# Shaping a minibinder against a Vibrio TonB domain protein

The starting design is a helical minibinder of 86 residues that rests its second and third helices against the TonB C-terminal domain-containing protein of Vibrio sp. HA2012.

Target sequence: MRPNLDTSPHNLNNRIHMKARITTPLILLCSSIAYADTTPDPVKIQRYMAVYNQIIDRKLDDVSAFKGNACELTVYLTREGHVEYVDMENQGELCRKAFNAVWSINRFPLPADWKIARELTKFRETIRP

Starting binder: SEEEFERRREIFEKLAEEYLDPETVEKYADYFEVADEVVEKMLEEAEDEDEREEIYEFYLDLRFSIVRRGLDEEEYEEFMARFAEQ

Backbone model:
Amino acid sequence: MRPNLDTSPHNLNNRIHMKARITTPLILLCSSIAYADTTPDPVKIQRYMAVYNQIIDRKLDDVSAFKGNACELTVYLTREGHVEYVDMENQGELCRKAFNAVWSINRFPLPADWKIARELTKFRETIRP
Amino acid sequence: SEEEFERRREIFEKLAEEYLDPETVEKYADYFEVADEVVEKMLEEAEDEDEREEIYEFYLDLRFSIVRRGLDEEEYEEFMARFAEQ
């Protein structure tokens, strides 16, 4: 499906947002880790992102009415994991629901290792029902 | 290994019940359920035993990250120490 992957912003960092489909082929090279030798453990960050995605999805509940729509949020956390700020891609109803869900969650788990946690205090989440 | 992980998870659960009051345990129950769901899927998709071991270590790290928010610094240090004893 040509336009899908191209419009699914490969400008997303290719390790985080293109979960199951891209993540699997991304490891093709095995060199992702070598590529991040000086960077915090990117696999652990990806795993935490998967948890955050599920926490948000669970709070959103039923969004089937928004099938075909998308919303991208940028979420900012304090060092304690409390939601500090949320930026919405758009003002659509799906984004408003996602915005409210994130604030309702209020706190996200952060790893104790500050080098990893620091990378998670600002994250992007795409909701595409 | 799965057996070692399950043993450590059981120890964690027992300690968590000792340190967190029932209201706090209920508050974080959803996070533990999400953690279980995500990790189960990760394990199903894991390519080899090395990846599975990494996922088990991640799972424990995630559980500690969740419970840490329900404990003060002294409680958390004691929790960690008691967990390490077993």

On binder helix 2, Tyr31, Val34 and Val38 cover the target helix around Val51 and Ile55, while Glu33 and Glu37 pair with target Arg58. On helix 3, Phe58 and Leu62 meet target Tyr48 and Val51, Glu51 and Glu54 pair with target Arg47, and Ser65 and Arg69 reach a target loop.

All structures and outcomes here are computed predictions, with no experiment to confirm them. Each step makes replacements in the parent sequence, meaning the best binder so far, and only an improvement is carried forward.

## Step 1

Problem: For binding to the target, is Phe58→Asp + Asp61→Val + Ile66→Met + Arg69→Asp a predicted upgrade or downgrade?

Solution: A downgrade. Asp58 forms salt bridges with target Lys44 and Arg47, as Asp69 does with target Arg107. However, the ring that covered target Val51 is gone, and Val61 cannot hydrogen-bond to target Tyr48. These losses may outweigh the new charge pairs.

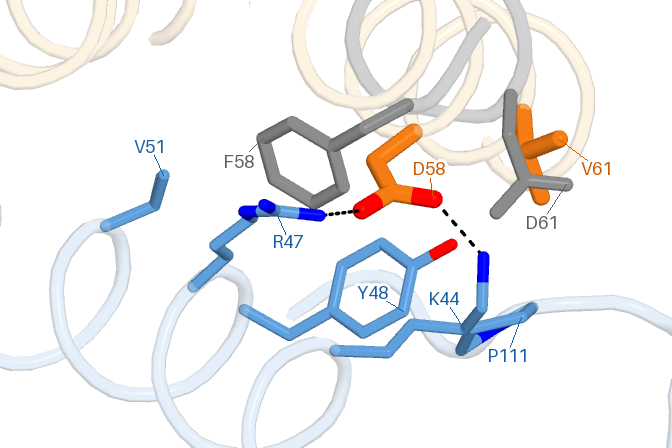
Phe58→Asp + Asp61→Val near target Lys44, Arg47 and Tyr48, with old side chains gray, new ones orange and target residues blue. Only one of the repeated predictions is pictured each time, with dashes for its possible hydrogen bonds; some don't hold up in repeat predictions, and the text doesn't count them.

## Step 2

Problem: Is Val38→Ile expected to increase affinity for the target?

Solution: No; a decrease is expected. This helix 2 position still touches target Ala50, Val51 and Gln54, but the binder shifts, perhaps because there is little room for an extra methyl group.

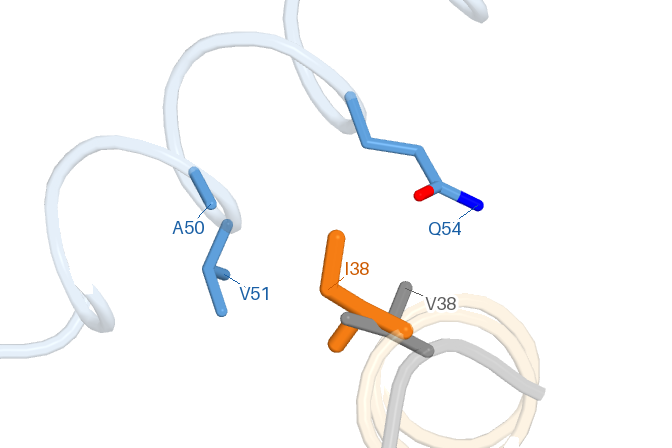
Val38→Ile beside target Ala50, Val51 and Gln54, with the old binder overlaid on the new pose.

## Step 3

Problem: Does Phe58→Leu favour predicted binding or disfavour it?

Solution: It strongly disfavours it. Leucine on helix 3 still meets target Arg47 and Tyr48 but falls short of Val51. A broad aromatic face probably covers the arginine and tyrosine better than a short, branched chain can.

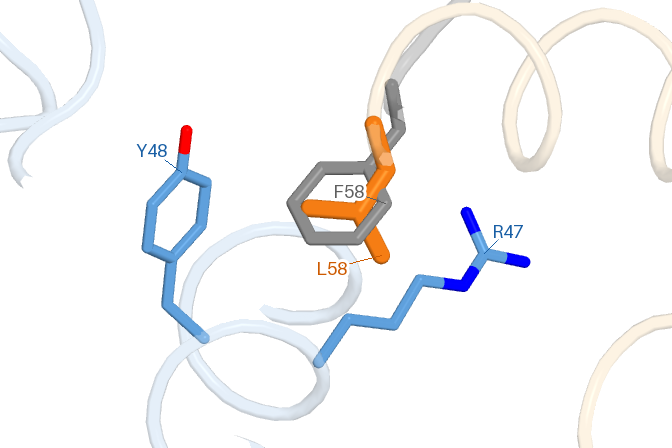
Phe58→Leu beside target Arg47 and Tyr48.

## Step 4

Problem: Is Asp30→Glu + Val34→Thr + Val38→Ala + Ile66→Leu an upgrade or a downgrade for modelled binding?

Solution: A downgrade. Thr34 keeps valine's neighbours but brings a polar hydroxyl near the hydrophobic target Ile55, and Ala38 loses target Ala50. Leu66 gains target Pro109, while Glu30 finds no lasting partner. Poorer nonpolar packing along helix 2 is plausible, though no replacement is isolated.

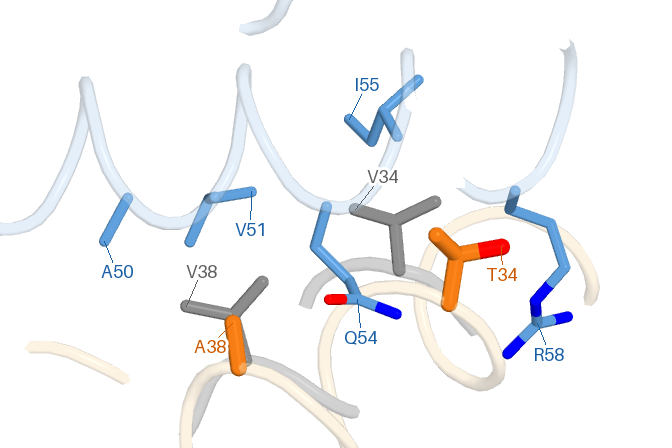
Val34→Thr + Val38→Ala facing target Ala50, Val51, Gln54 and Ile55.

## Step 5

Problem: Is Leu62→Met expected to raise affinity?

Solution: No; it is expected to lower it. Like leucine, methionine reaches from helix 3 to target Tyr48, Val51 and Pro109. The binder moves, but the contacts do not explain the loss.

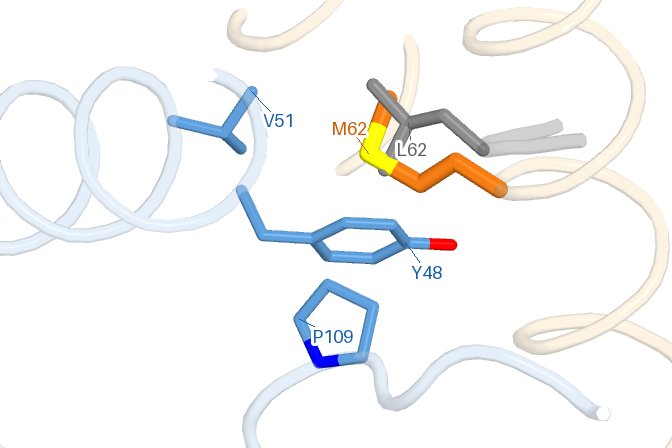
Leu62→Met among target Tyr48, Val51 and Pro109.

## Step 6

Problem: Does Tyr31→Phe + Glu37→Lys + Val38→Ala + Glu51→Asp favour or disfavour computed binding?

Solution: Neither, it seems. Phe31 trades hydrogen bonds to the target loop's backbone for nonpolar contact with target Ile105 and Pro109. Lys37 puts a positive charge near target Arg58, but binder Asp30 now pairs with that arginine. Ala38 loses most of its contact, and Asp51 keeps the bridge to target Arg47. Gains and losses may cancel.

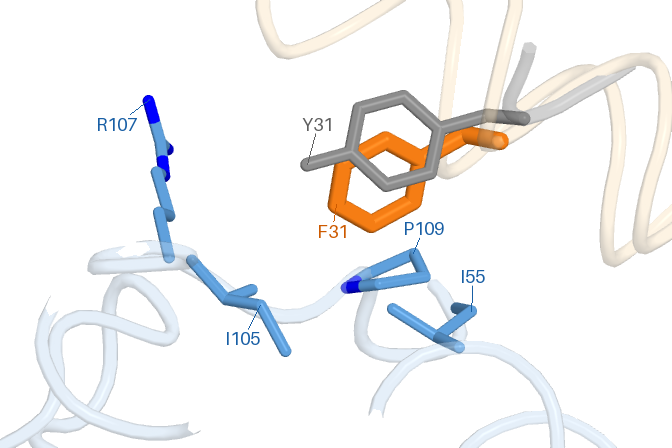
Tyr31→Phe near target Ile55, Ile105, Arg107 and Pro109.

## Step 7

Problem: For predicted binding, is Val34→Lys + Glu54→Met + Ser65→Asp + Arg69→Ile an upgrade or a downgrade?

Solution: A large downgrade. The binder can no longer be placed reliably, so only the old contacts offer clues. Lys34 puts charge at a packing site, Met54 cannot form a salt bridge with target Arg47, and Asp65 removes the hydroxyl that bonded to the backbone of target Leu110.

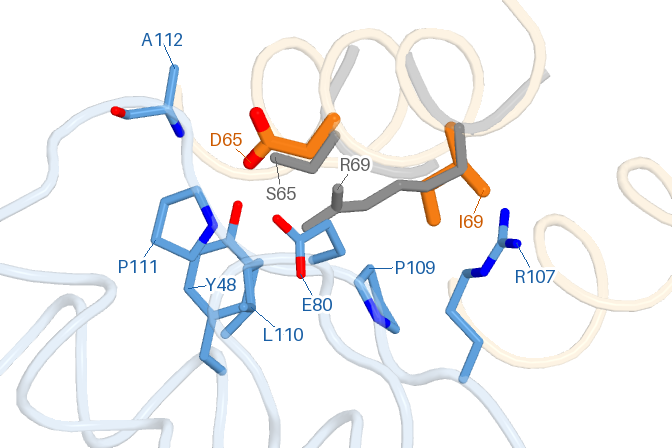
Ser65→Asp + Arg69→Ile overlaid on the earlier pose, near target Arg107, Pro109 and Leu110.

## Step 8

Problem: Is Glu37→Asp expected to increase affinity?

Solution: No; a decrease is expected. The shorter acid on helix 2 loses both the hydrogen bond to target Gln54 and the salt bridge to target Arg58. Reach seems to matter, and unlike in step 6, binder Asp30 does not step in.

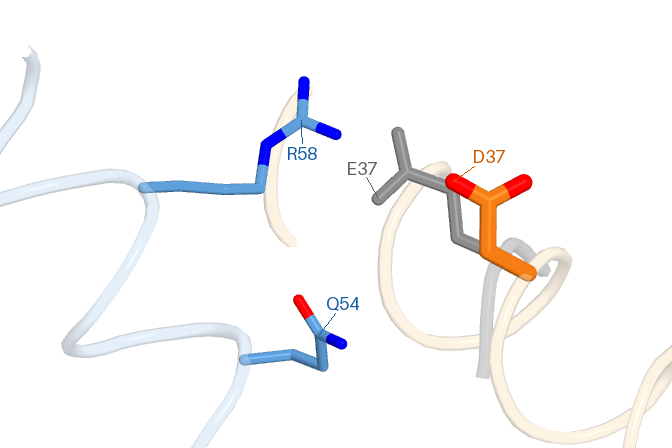
Glu37→Asp beside target Gln54 and Arg58.

## Step 9

Problem: Does Arg69→Ala favour modelled binding or disfavour it?

Solution: It strongly favours it, and this variant becomes the parent sequence. Ala69 on helix 3 stays against target Arg107 and adds a hydrogen bond to it through its own backbone. Removing a long, positive side chain beside another arginine probably eases crowding and repulsion. As the binder resettles, Tyr31 gains target Pro109 and Asp61 gains target Lys44.

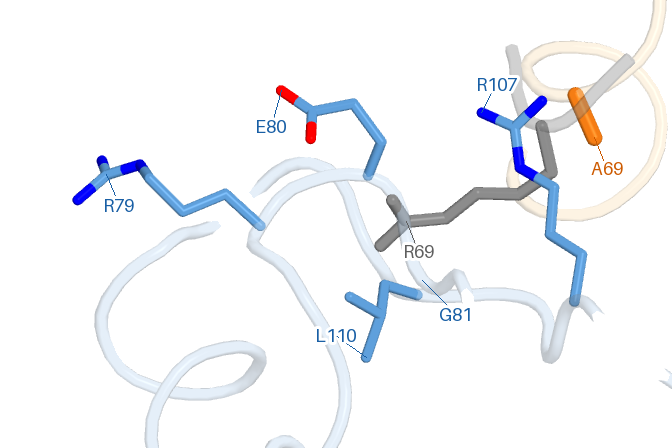
Arg69→Ala near target Arg79, Glu80 and Arg107.

## Step 10

Problem: Is Arg9→Lys + Glu33→Asp + Phe58→Met + Leu62→Met a predicted upgrade or downgrade for binding?

Solution: A large downgrade. Asp33 lets go of target Arg58, Met58 loses target Val51, and binder Asp61 and Ser65 lose their hydrogen bonds to target Tyr48. Lys9 lies outside the interface. The blame cannot be divided, although Leu62→Met was already unfavourable alone.

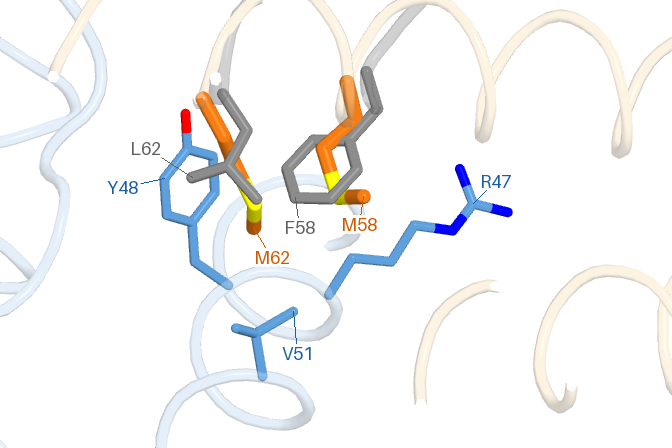
Phe58→Met + Leu62→Met against target Arg47, Tyr48 and Val51.

## Step 11

Problem: Is Phe83→Leu expected to strengthen binding?

Solution: No; weaker binding is expected. Neither side chain on helix 4 makes lasting contact with the target, so the contacts give no explanation. An indirect effect through the binder's fold is possible.

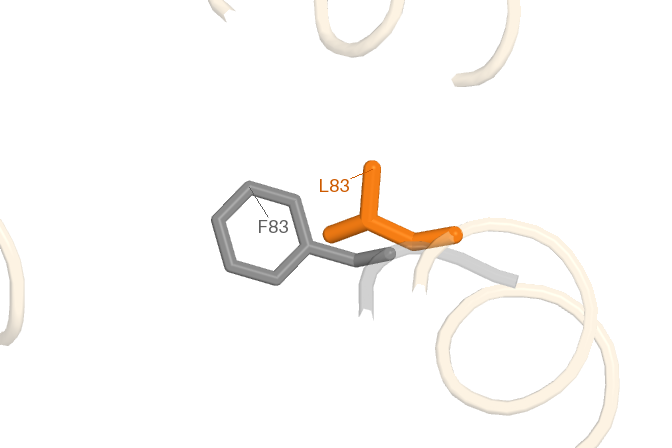
Phe83→Leu, with no target residue near enough to show.

## Step 12

Problem: Does Met42→Phe favour or disfavour predicted binding?

Solution: Neither, it seems, so the parent sequence stands. The ring on helix 2 keeps target Arg47 and adds Ala50, while binder Lys27 and Tyr28 reach target Asn106. Binder Glu37 loses its hydrogen bond to target Gln54, and the rearrangement brings no net gain.

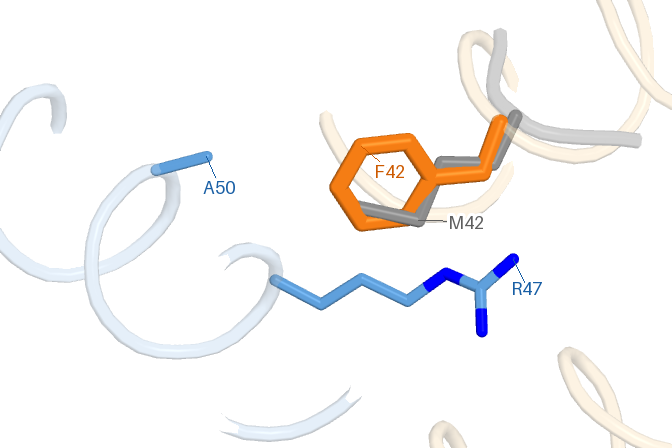
Met42→Phe beside target Arg47 and Ala50.

## Step 13

Problem: For computed binding, is Val34→Ile an upgrade or a downgrade?

Solution: Neither; a sideways move that is not kept. Isoleucine fits against the same target residues, Gln54, Ile55 and Arg58, so slightly more aliphatic bulk appears tolerable. The binder gains contact with target Asn106, while Glu37 parts from target Gln54 and Phe58 from target Val51.

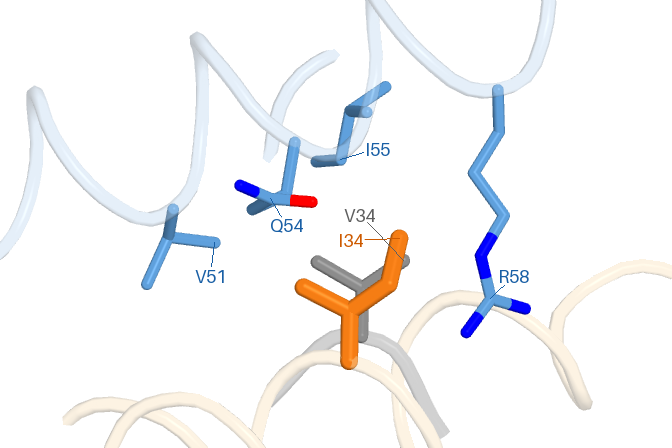
Val34→Ile among target Val51, Gln54, Ile55 and Arg58.

## Step 14

Problem: Is Phe58→Glu expected to increase affinity?

Solution: No; a large decrease is expected, and no dependable binding arrangement emerges. An acid might seem a good partner for the nearby target Arg47, but charge apparently cannot substitute for the ring's nonpolar cover of target Arg47 and Tyr48.

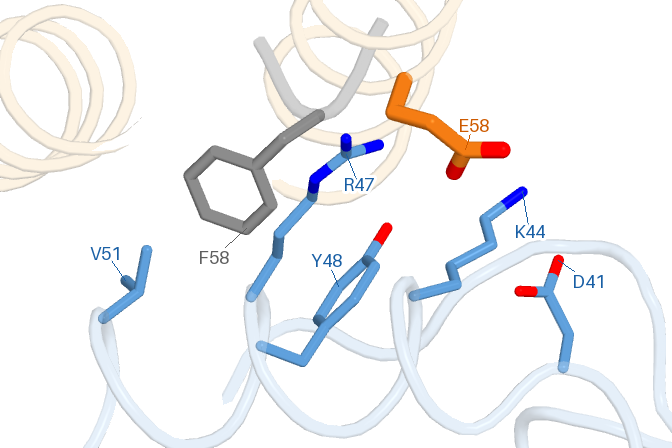
Phe58→Glu near target Lys44, Arg47, Tyr48 and Val51.

## Step 15

Problem: Does Glu33→Arg + Glu37→Tyr + Ile55→Gln + Phe58→Leu favour modelled binding or disfavour it?

Solution: It strongly disfavours it, leaving the binder's position uncertain. Both acids that paired with target Arg58 disappear, one becoming a potentially repulsive arginine. Binder Ile55 only grazed target Arg47, but Phe58→Leu was very costly alone and probably contributes again.

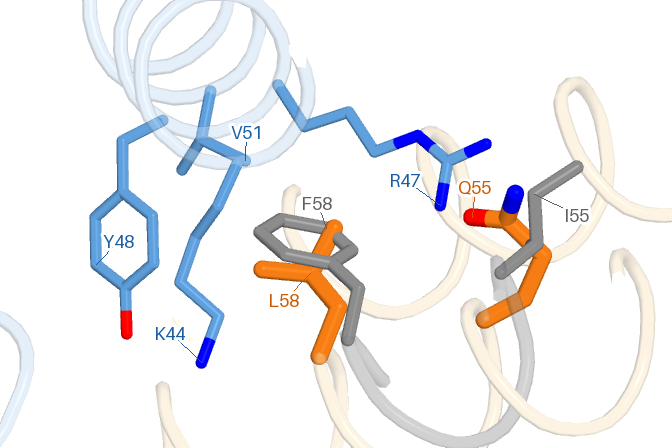
Ile55→Gln + Phe58→Leu near target Lys44, Arg47 and Tyr48.

## Step 16

Problem: Is Val38→Leu + Asp48→Ser + Phe58→Tyr + Ile66→Val an upgrade or a downgrade for predicted binding?

Solution: A large downgrade. Tyr58 hydrogen-bonds to the backbone of target Arg47 but leaves target Tyr48 and Val51, and binder Glu51 loses its salt bridge. Leu38 trades target Gln54 for Ala50. Ser48, in a binder loop, makes no lasting contact, and Val66 stays on target Pro109. The added hydroxyl at 58 and bulk at 38 may together unseat the helices.

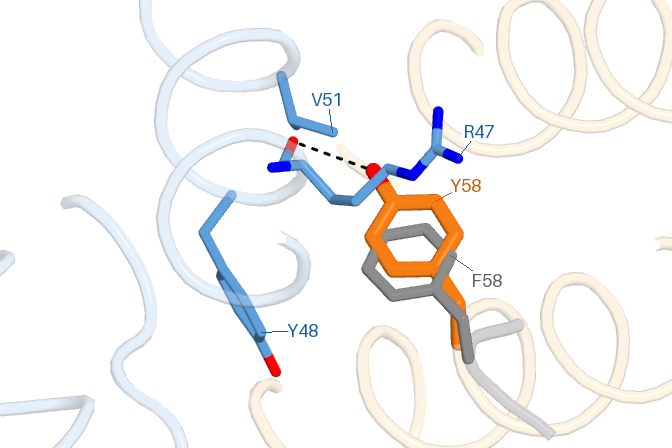
Phe58→Tyr beside target Arg47, Tyr48 and Val51.

## Step 17

Problem: Is Val34→Tyr expected to raise affinity?

Solution: No; a steep fall is expected. Tyrosine keeps target Ile55 and Arg58 but loses Gln54, and the neighbouring binder Glu33 loses its bridge to target Arg58. A site that accepts valine or isoleucine is probably too tight for this ring.

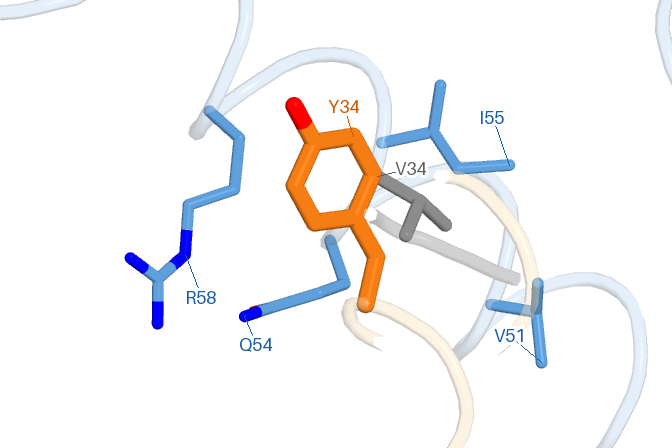
Val34→Tyr among target Val51, Gln54, Ile55 and Arg58.

## Step 18

Problem: Does Arg8→Lys + Tyr31→Gln + Val34→Ile + Met42→Phe favour or disfavour computed binding?

Solution: It favours it, and all four replacements enter the parent sequence. Gln31 gives up target Pro109 but keeps target Ile55 and the hydrogen bond to the backbone of target Arg107. Phe42 adds target Ala50, and binder Lys27 and Tyr28 settle against the target loop around Asn106. Ile34 and Phe42 were each neutral alone and Lys8 lies outside the interface, so the gain may come from Gln31 or from the combination.

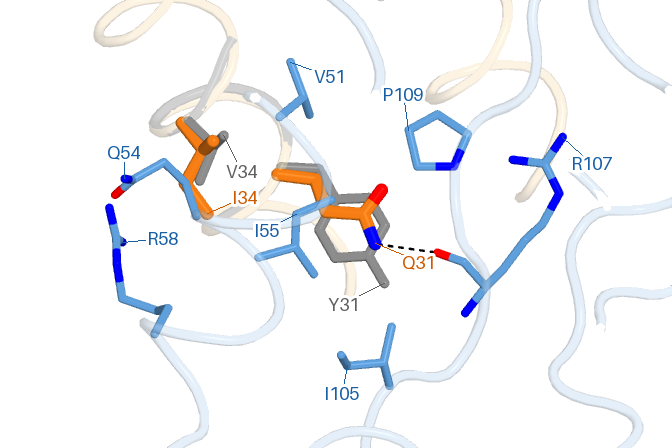
Tyr31→Gln + Val34→Ile near target Gln54, Ile55, Arg58 and Arg107.

## The resulting design

The best design combines Arg8→Lys + Tyr31→Gln + Val34→Ile + Met42→Phe + Arg69→Ala. Its interface is confidently modelled, and it is predicted to bind far better than the starting design.

Final binder: SEEEFERKREIFEKLAEEYLDPETVEKYADQFEIADEVVEKFLEEAEDEDEREEIYEFYLDLRFSIVRAGLDEEEYEEFMARFAEQ

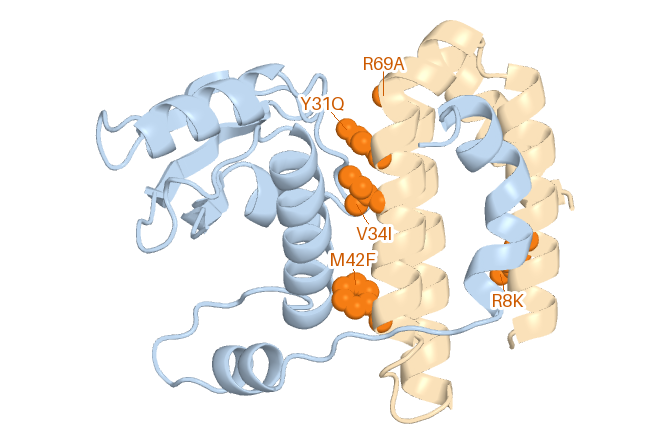
The whole final complex, with the target pale blue, the binder pale orange and side chains that differ from the start as orange spheres.

## What this target wants

The predictions favour a closely fitted nonpolar centre against the target helix, with binder Phe58, Leu62, Val38, and valine or isoleucine at 34. Phe58 looks especially demanding, since every variant that replaces it fares worse. Binder position 42 accepts methionine or phenylalanine.

Around that centre, they favour acids that reach the target's positive residues: Glu33 and Glu37 for target Arg58, an acid at 51 for target Arg47, and Asp61 for target Lys44, with a hydrogen bond to target Tyr48. Along the target loop, the best design uses Gln31 and Ser65 for hydrogen bonds to the backbone. A small alanine at 69, beside target Arg107, gives the clearest single gain.

The predictions argue against extra bulk at binder position 38, tyrosine at 34, methionine at 62, a shortened acid at 37 and leucine at the distant position 83. Above all, they disfavour giving up the phenyl ring at 58 or keeping an arginine at 69.